Researcher: Which surface of the target does this nanobody cover?

Modeller: A helix face and the neighbouring loop and strand of a DUF4160 domain-containing protein from Bacteroidota. All structures and binding effects here are computed predictions, not measurements.

Researcher: The target sequence is: MPTILIINGYRFYFYSADKNEPAHVHVEKGNGDAKIWLEPIIKPKYFNNYKAKEKKEIVEIVSKNYQLLIDKWYEFFRK

The starting nanobody is: QVQLVESGGGLVQSGDSLRLSCTASGRDFIYYYVGWYRQAPGKRRELVADIFAYVGTKYADSVKGRFTISRDNTKDTVYLQMNSLKPEDTAVYYCNAEDVFTDKEYWGKGTQVTVSS

Computed backbone of the complex, before any changes:
């Protein structure tokens, strides 16, 4: 499960079993986790054990790093 | 609840510019998908441009290179800069916002743009 970013203690990573899904990123910090779709648009799939402020921080980080995340997704799941 | 207020419409001549503003009454407007739509008489409402947070945007083919959507996070405002206006751009322009967390959708009342030849 490659780590793509670590920002503000949030780890953003891909899960290898997700190869047939639309592009997305998994997030973890402490007991919290999340799955955020990147395609066709940025859309939270779920959040677990995050407060409203943390959900907003996660979405902001994903949007600021959108191109990096999408590029790394296609790099990871090609071939 | 979010209320959206459009402003900046008016009557202009072909070739002129206008800047539309969409201001939200709520906080954290950055976490909304914001789109400008327009509806001309007898036509369906169509997407003109949209923006989300720091991600790039989509433009209708008919406005590419002439219109620019942007945001000012300090004022909870999204702008549509409309350059090189044509009579075909005459329509009511609506702001639409969709909350990324809840999928709740809000529409402004619209602002009229009229471009004379």

Numbering each chain sequentially, without an antibody scheme, what touches what?

Modeller: In CDR1, D28 and Y31 meet the target's helix, and Y33 its loop. In CDR2, F52 spans loop and helix, while Y54 and V55 lie on the helix. In CDR3, F101 sits between strand and helix, and E98 and D103 pair with target K43. Each candidate modifies the best nanobody so far, the template.

Researcher: Does Y31L favour or disfavour binding?

Modeller: It disfavours predicted binding. Y31 rests against target K56 and hydrogen-bonds to target E60. Leucine may cover that surface less well than a ring, but the candidate has no reliable pose, so its contacts are unknown.

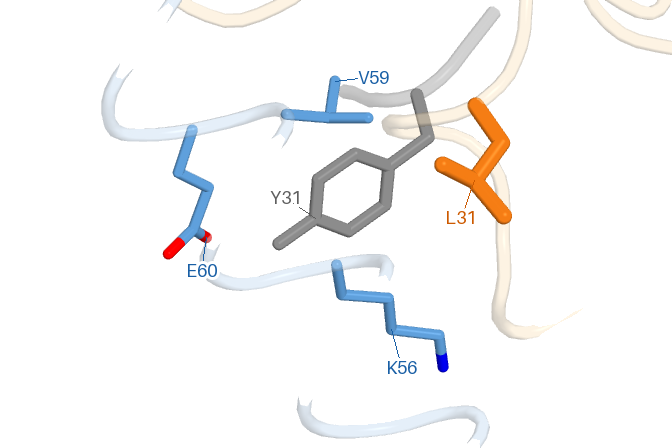
Y31L beside target K56, V59 and E60, with the old side chain gray, the new one orange and target residues blue. Throughout, dashed lines are the polar contacts of just the one model drawn; a bond that most other predictions lack is treated as absent in the text.

Researcher: What affinity change is expected for F101T?

Modeller: A predicted decrease. F101 nestles among target P44, F47, K55, K56 and V59. Threonine is probably too small and polar to fill that space, and its placement is uncertain.

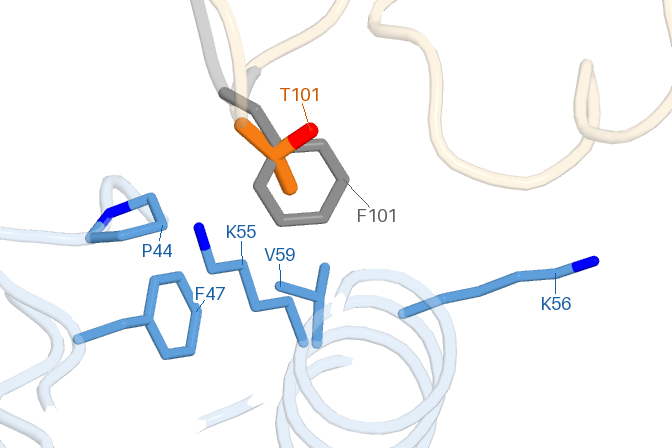
F101T among target P44, F47, K55, K56 and V59.

Researcher: What is your verdict on D28E?

Modeller: Unfavourable; modelled binding goes down. D28 forms a salt bridge with target K56. Glutamate keeps the charge but gives no dependable pose, suggesting that length matters too.

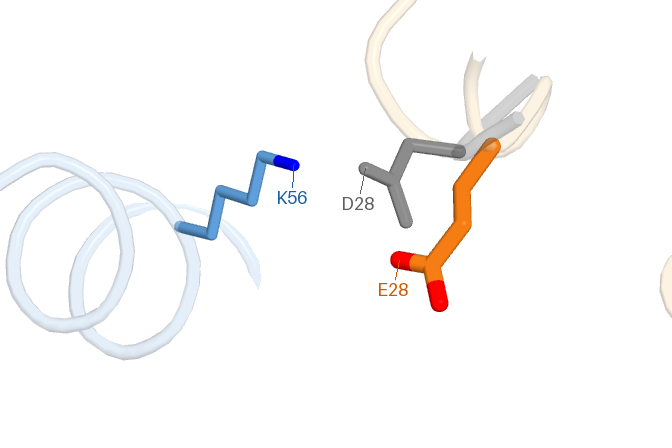
D28E beside target K56.

Researcher: Is V100I favourable or unfavourable?

Modeller: Unfavourable, as predicted. V100 in CDR3 only grazes target I42, K43, P44 and V59. The larger isoleucine cannot be placed confidently, and these light contacts don't explain the loss.

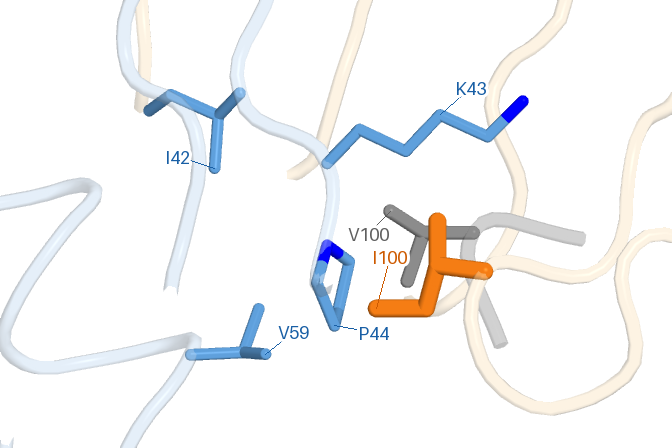
V100I near target I42, K43, P44 and V59.

Researcher: Does Y54Q favour binding?

Modeller: It strongly disfavours predicted binding. Y54 hydrogen-bonds to target E60 and lies along E60, S63 and K64. Glutamine leaves the pose unresolved, so this template may depend on the ring's fit there.

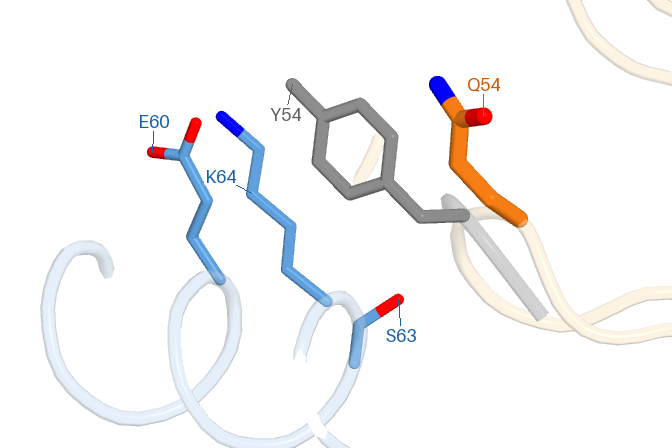
Y54Q beside target E60, S63 and K64.

Researcher: How should F52T change affinity?

Modeller: A large decrease is expected. F52 touches the hydrophobic target residues I42 and V59. Threonine probably cannot span them, and no clear pose emerges.

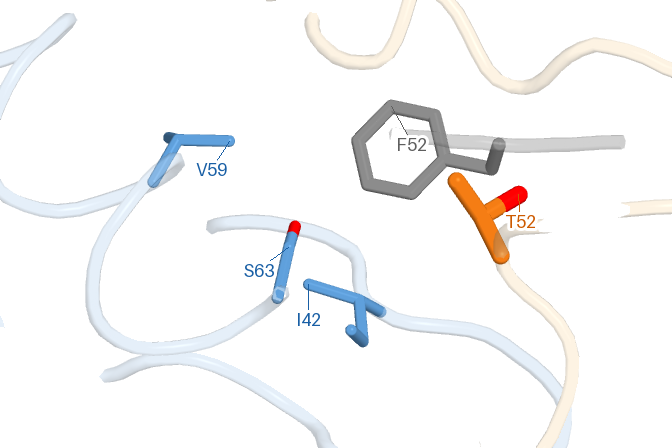
F52T near target I42, V59 and S63.

Researcher: Your verdict on Y54W?

Modeller: Unfavourable; computed binding falls sharply, with no settled pose. Tryptophan is bulkier than tyrosine and lacks its hydroxyl, so aromaticity alone seems insufficient beside target E60.

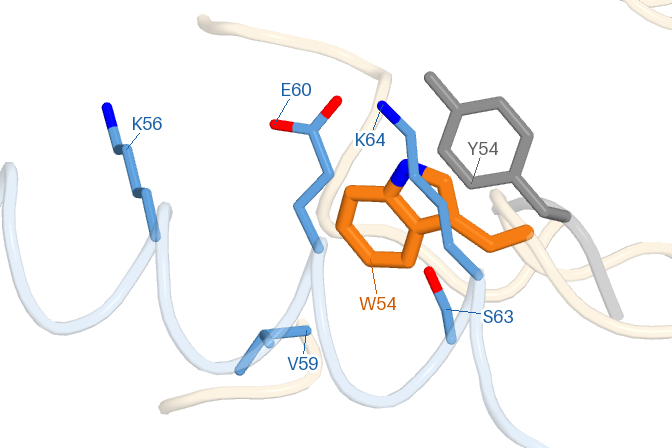
Y54W overlaid on the template's pose, near target E60, S63 and K64.

Researcher: Is Y31K/Y33P/F52Y favourable or unfavourable?

Modeller: Very unfavourable in the prediction. It alters three rings that meet the target's helix and loop, and proline also constrains the backbone. The pose is uncertain, and no single replacement can be blamed.

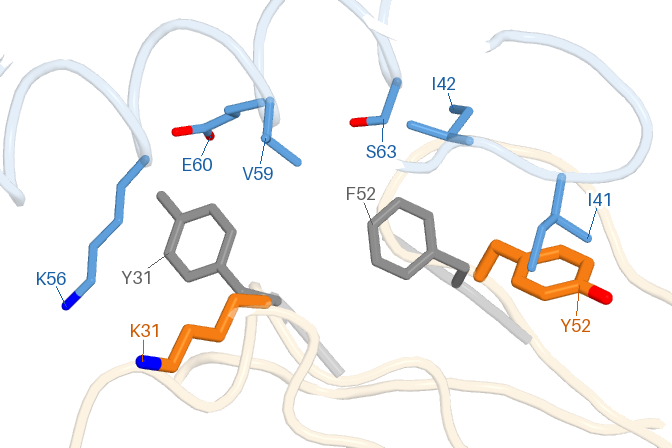
F52Y and Y31K overlaid on the template's pose, near target I42, K56, V59 and E60.

Researcher: Does Y31W favour or disfavour binding?

Modeller: Neither, by prediction, so the template stays. W31 loses the hydrogen bond but covers target K56, V59 and E60, while binder V55 gains target I42. Broader ring packing may offset the lost bond.

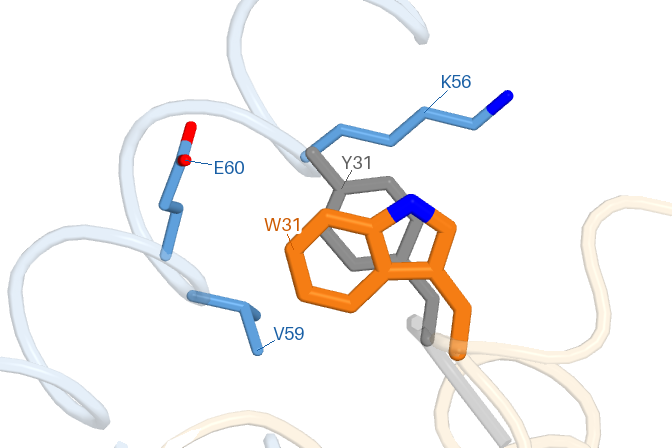
Y31W beside target K56, V59 and E60.

Researcher: What is the expected affinity change for Y33L?

Modeller: A large predicted decrease. Y33 leans on target I41 and hydrogen-bonds to the backbone of target I42. Leucine's side chain cannot make that bond, which may be why no firm pose appears.

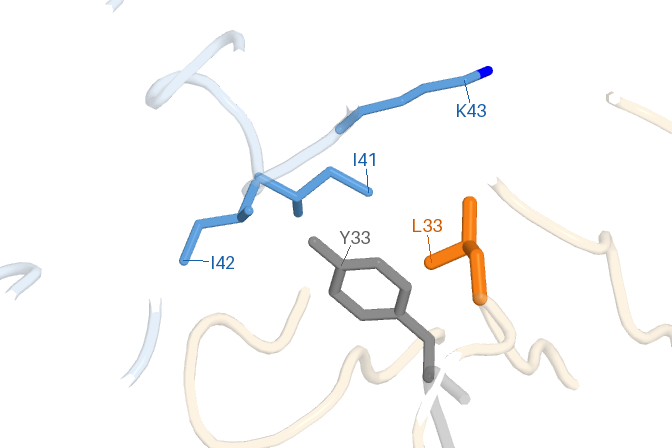
Y33L beside target I41, I42 and K43.

Researcher: How would you judge Y33F?

Modeller: Unfavourable; modelled binding drops steeply, again without a trustworthy pose. Only the hydroxyl is removed, suggesting that a purely nonpolar side chain suits this spot by the target's loop poorly.

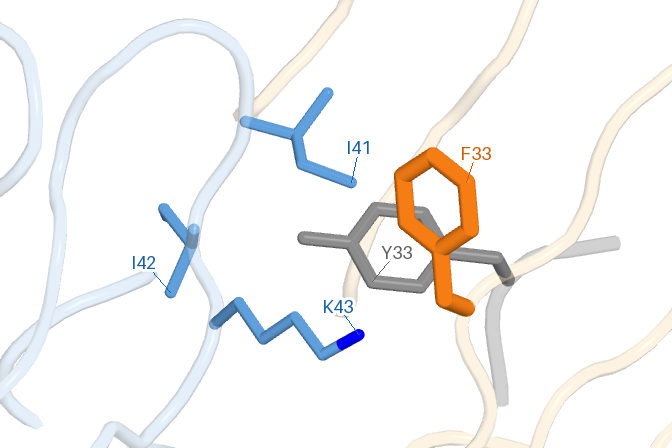
Y33F beside target I41, I42 and K43.

Researcher: Is Y33R/Y54F/D103F favourable?

Modeller: It is predicted to be very unfavourable. It replaces the groups that bond to target I42, E60 and K43. The candidate cannot be placed reliably, and the three effects cannot be separated.

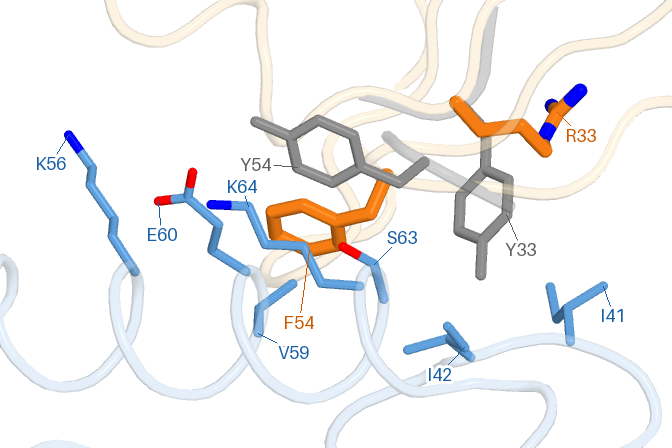
Y54F and Y33R overlaid on the template's pose, near target I41, I42, E60 and S63.

Researcher: Does I30K/Y31F/A53I favour or disfavour binding?

Modeller: It favours predicted binding and becomes the template. In CDR1, I30 has no stable contact, whereas K30 forms a salt bridge with target E60. F31 gives up the hydrogen bond but covers target K56, V59 and E60. I53 in CDR2, like alanine, only brushes target S63, and binder V55 gains target I42. The new charge pair plausibly helps, but no replacement is isolated.

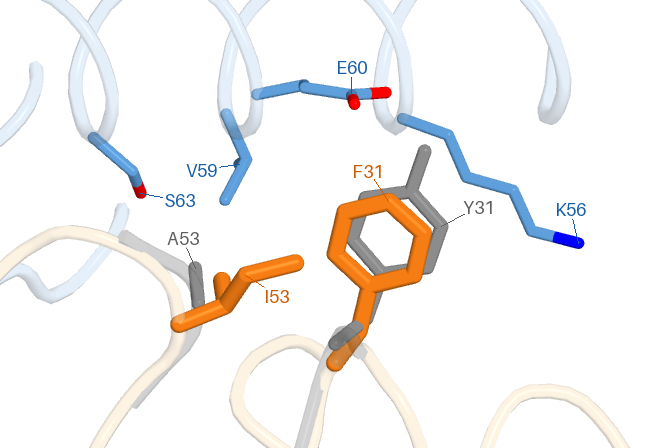
Y31F and A53I near target K56, V59, E60 and S63.

Researcher: What affinity change is expected for Y54Q on this template?

Modeller: A predicted increase, and it is carried forward. Position 54 leaves target E60, S63 and K64 for I42 and Y66. Binder F52 gains target I41 and binder I53 gains target I42, while binder V55 loses its packing. The same replacement is very damaging in the starting design; perhaps binder K30 now engages target E60, freeing position 54 to move.

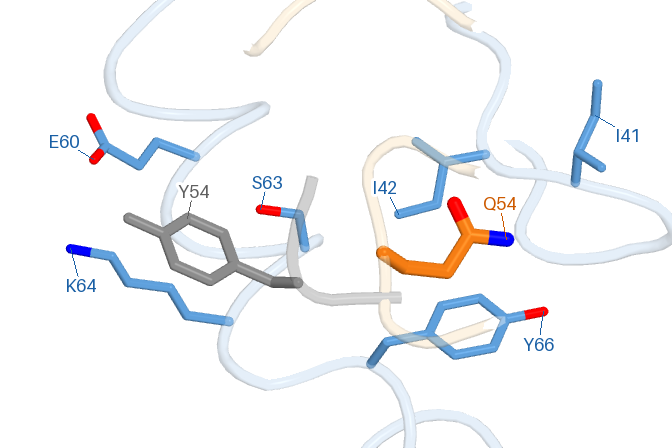
Y54Q with target I41, I42, E60, S63, K64 and Y66.

Researcher: What verdict does E98I get?

Modeller: Unfavourable; computed binding goes down. The salt bridge to target K43 disappears, a likely cause, and isoleucine finds no lasting contact. CDR2 also shifts: F52 moves from target I41 to I42, which binder I53 and Q54 release, and binder V55 regains target Y66.

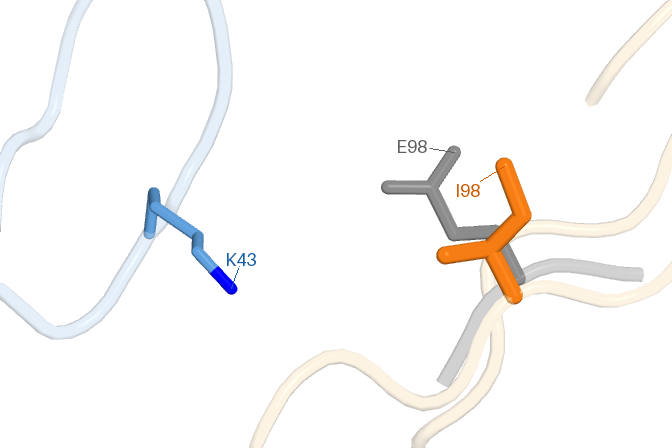
E98I beside target K43.

Researcher: Is D28G favourable or unfavourable?

Modeller: Strongly unfavourable in the prediction. Glycine loses both the packing and the salt bridge with target K56. Binder Q54 also loses its packing and binder E98 its salt bridge, so D28 may steady the whole pose.

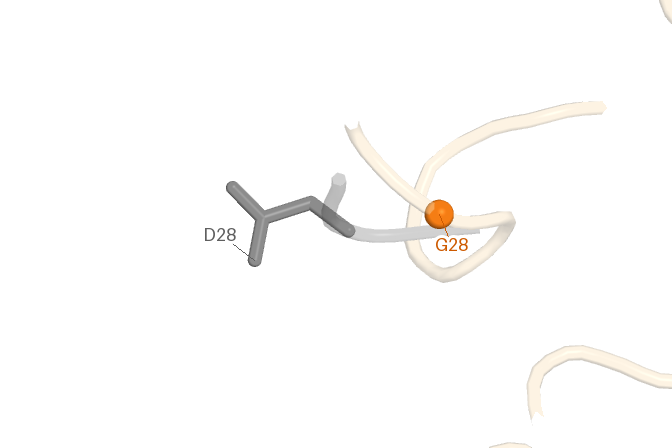
D28G with the old binder overlaid on the new pose, and no target residue close enough to draw.

Researcher: Does Y33N favour binding?

Modeller: It does, by prediction, and becomes the template. N33 only skims target I41 and loses the backbone hydrogen bond. Binder Q54 gains target I41 and binder V100 gains target P44, while binder D28 keeps only its salt bridge and binder E98 loses its own. A small polar residue may let its neighbours settle closer, though the contacts don't fully explain the gain.

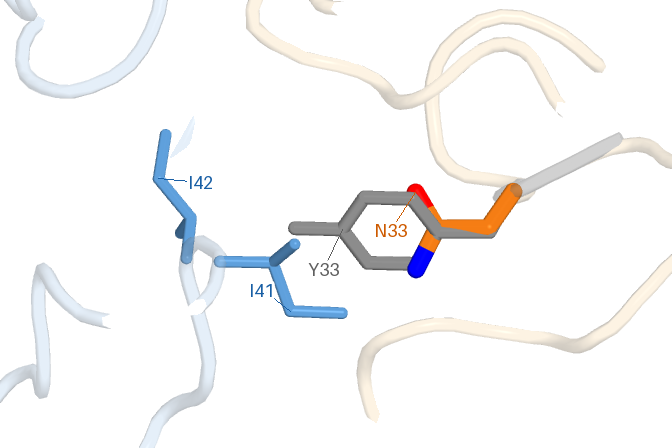
Y33N beside target I41 and I42.

Researcher: How should D28N change affinity?

Modeller: A large decrease is expected. Asparagine is about aspartate's size but neutral, and the salt bridge to target K56 fades to a glancing contact. That points to charge as important here.

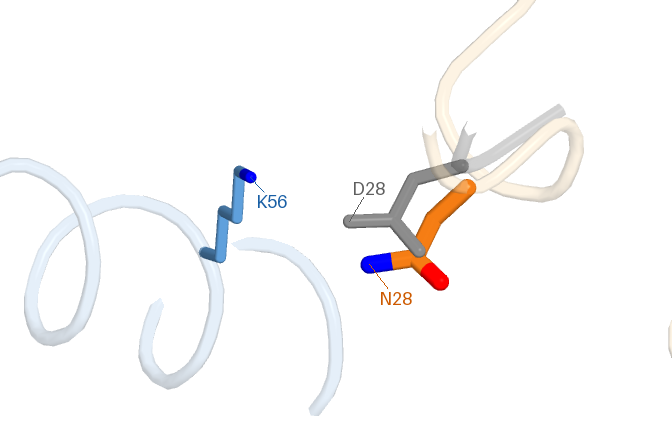
D28N beside target K56.

Researcher: Your verdict on F101D?

Modeller: Unfavourable; modelled binding falls heavily, with no convincing pose. Aspartate removes the ring and would bring a charge against nonpolar target P44, F47 and V59, which is probably costly.

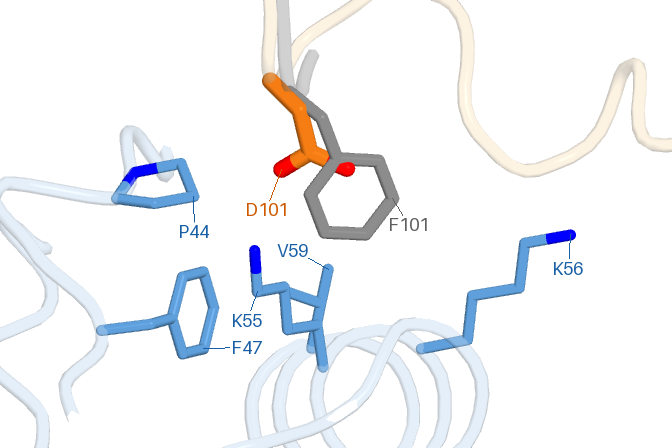
F101D overlaid on the template's pose, among target P44, F47, K55, K56 and V59.

Researcher: Which design is best overall?

Modeller: The one carrying I30K/Y31F/Y33N/A53I/Y54Q. Its predicted binding is far better than the starting design's, with moderate confidence in the interface.

Its sequence is: QVQLVESGGGLVQSGDSLRLSCTASGRDFKFYNVGWYRQAPGKRRELVADIFIQVGTKYADSVKGRFTISRDNTKDTVYLQMNSLKPEDTAVYYCNAEDVFTDKEYWGKGTQVTVSS

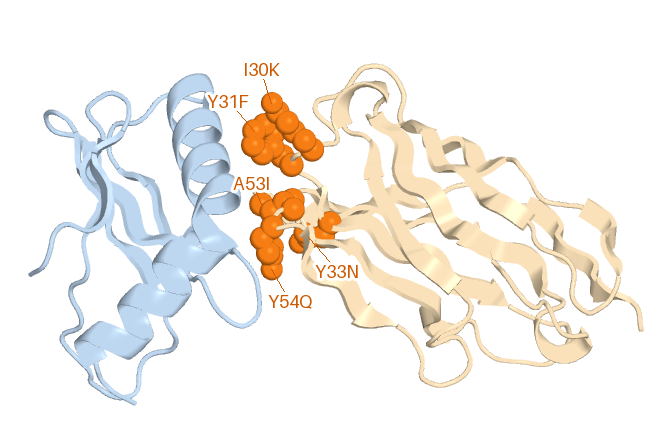
The final complex, with the target pale blue, the binder pale orange and side chains that differ from the start as orange spheres.

Researcher: What does this target want from a binder?

Modeller: The predictions favour aromatic packing flanked by complementary charges. Binder F101 fills the patch around target P44, F47 and V59, and a ring at binder position 31 covers target K56. Binder D28 pairs with target K56, binder K30 with target E60, and binder D103 with target K43, although the last two binder residues are never changed alone. Along target I41 and I42, the favoured arrangement is binder F52, I53 and Q54, with the small polar N33 nearby.

On the binder, they argue against small polar residues at 101, threonine at 52, leucine at 31, isoleucine at 98 or 100, and lengthening or neutralising D28. Leucine or phenylalanine at 33 and tryptophan at 54 also fare badly in the starting design. These preferences can depend on the neighbours: Q54 is favoured only once I30K/Y31F/A53I is in place.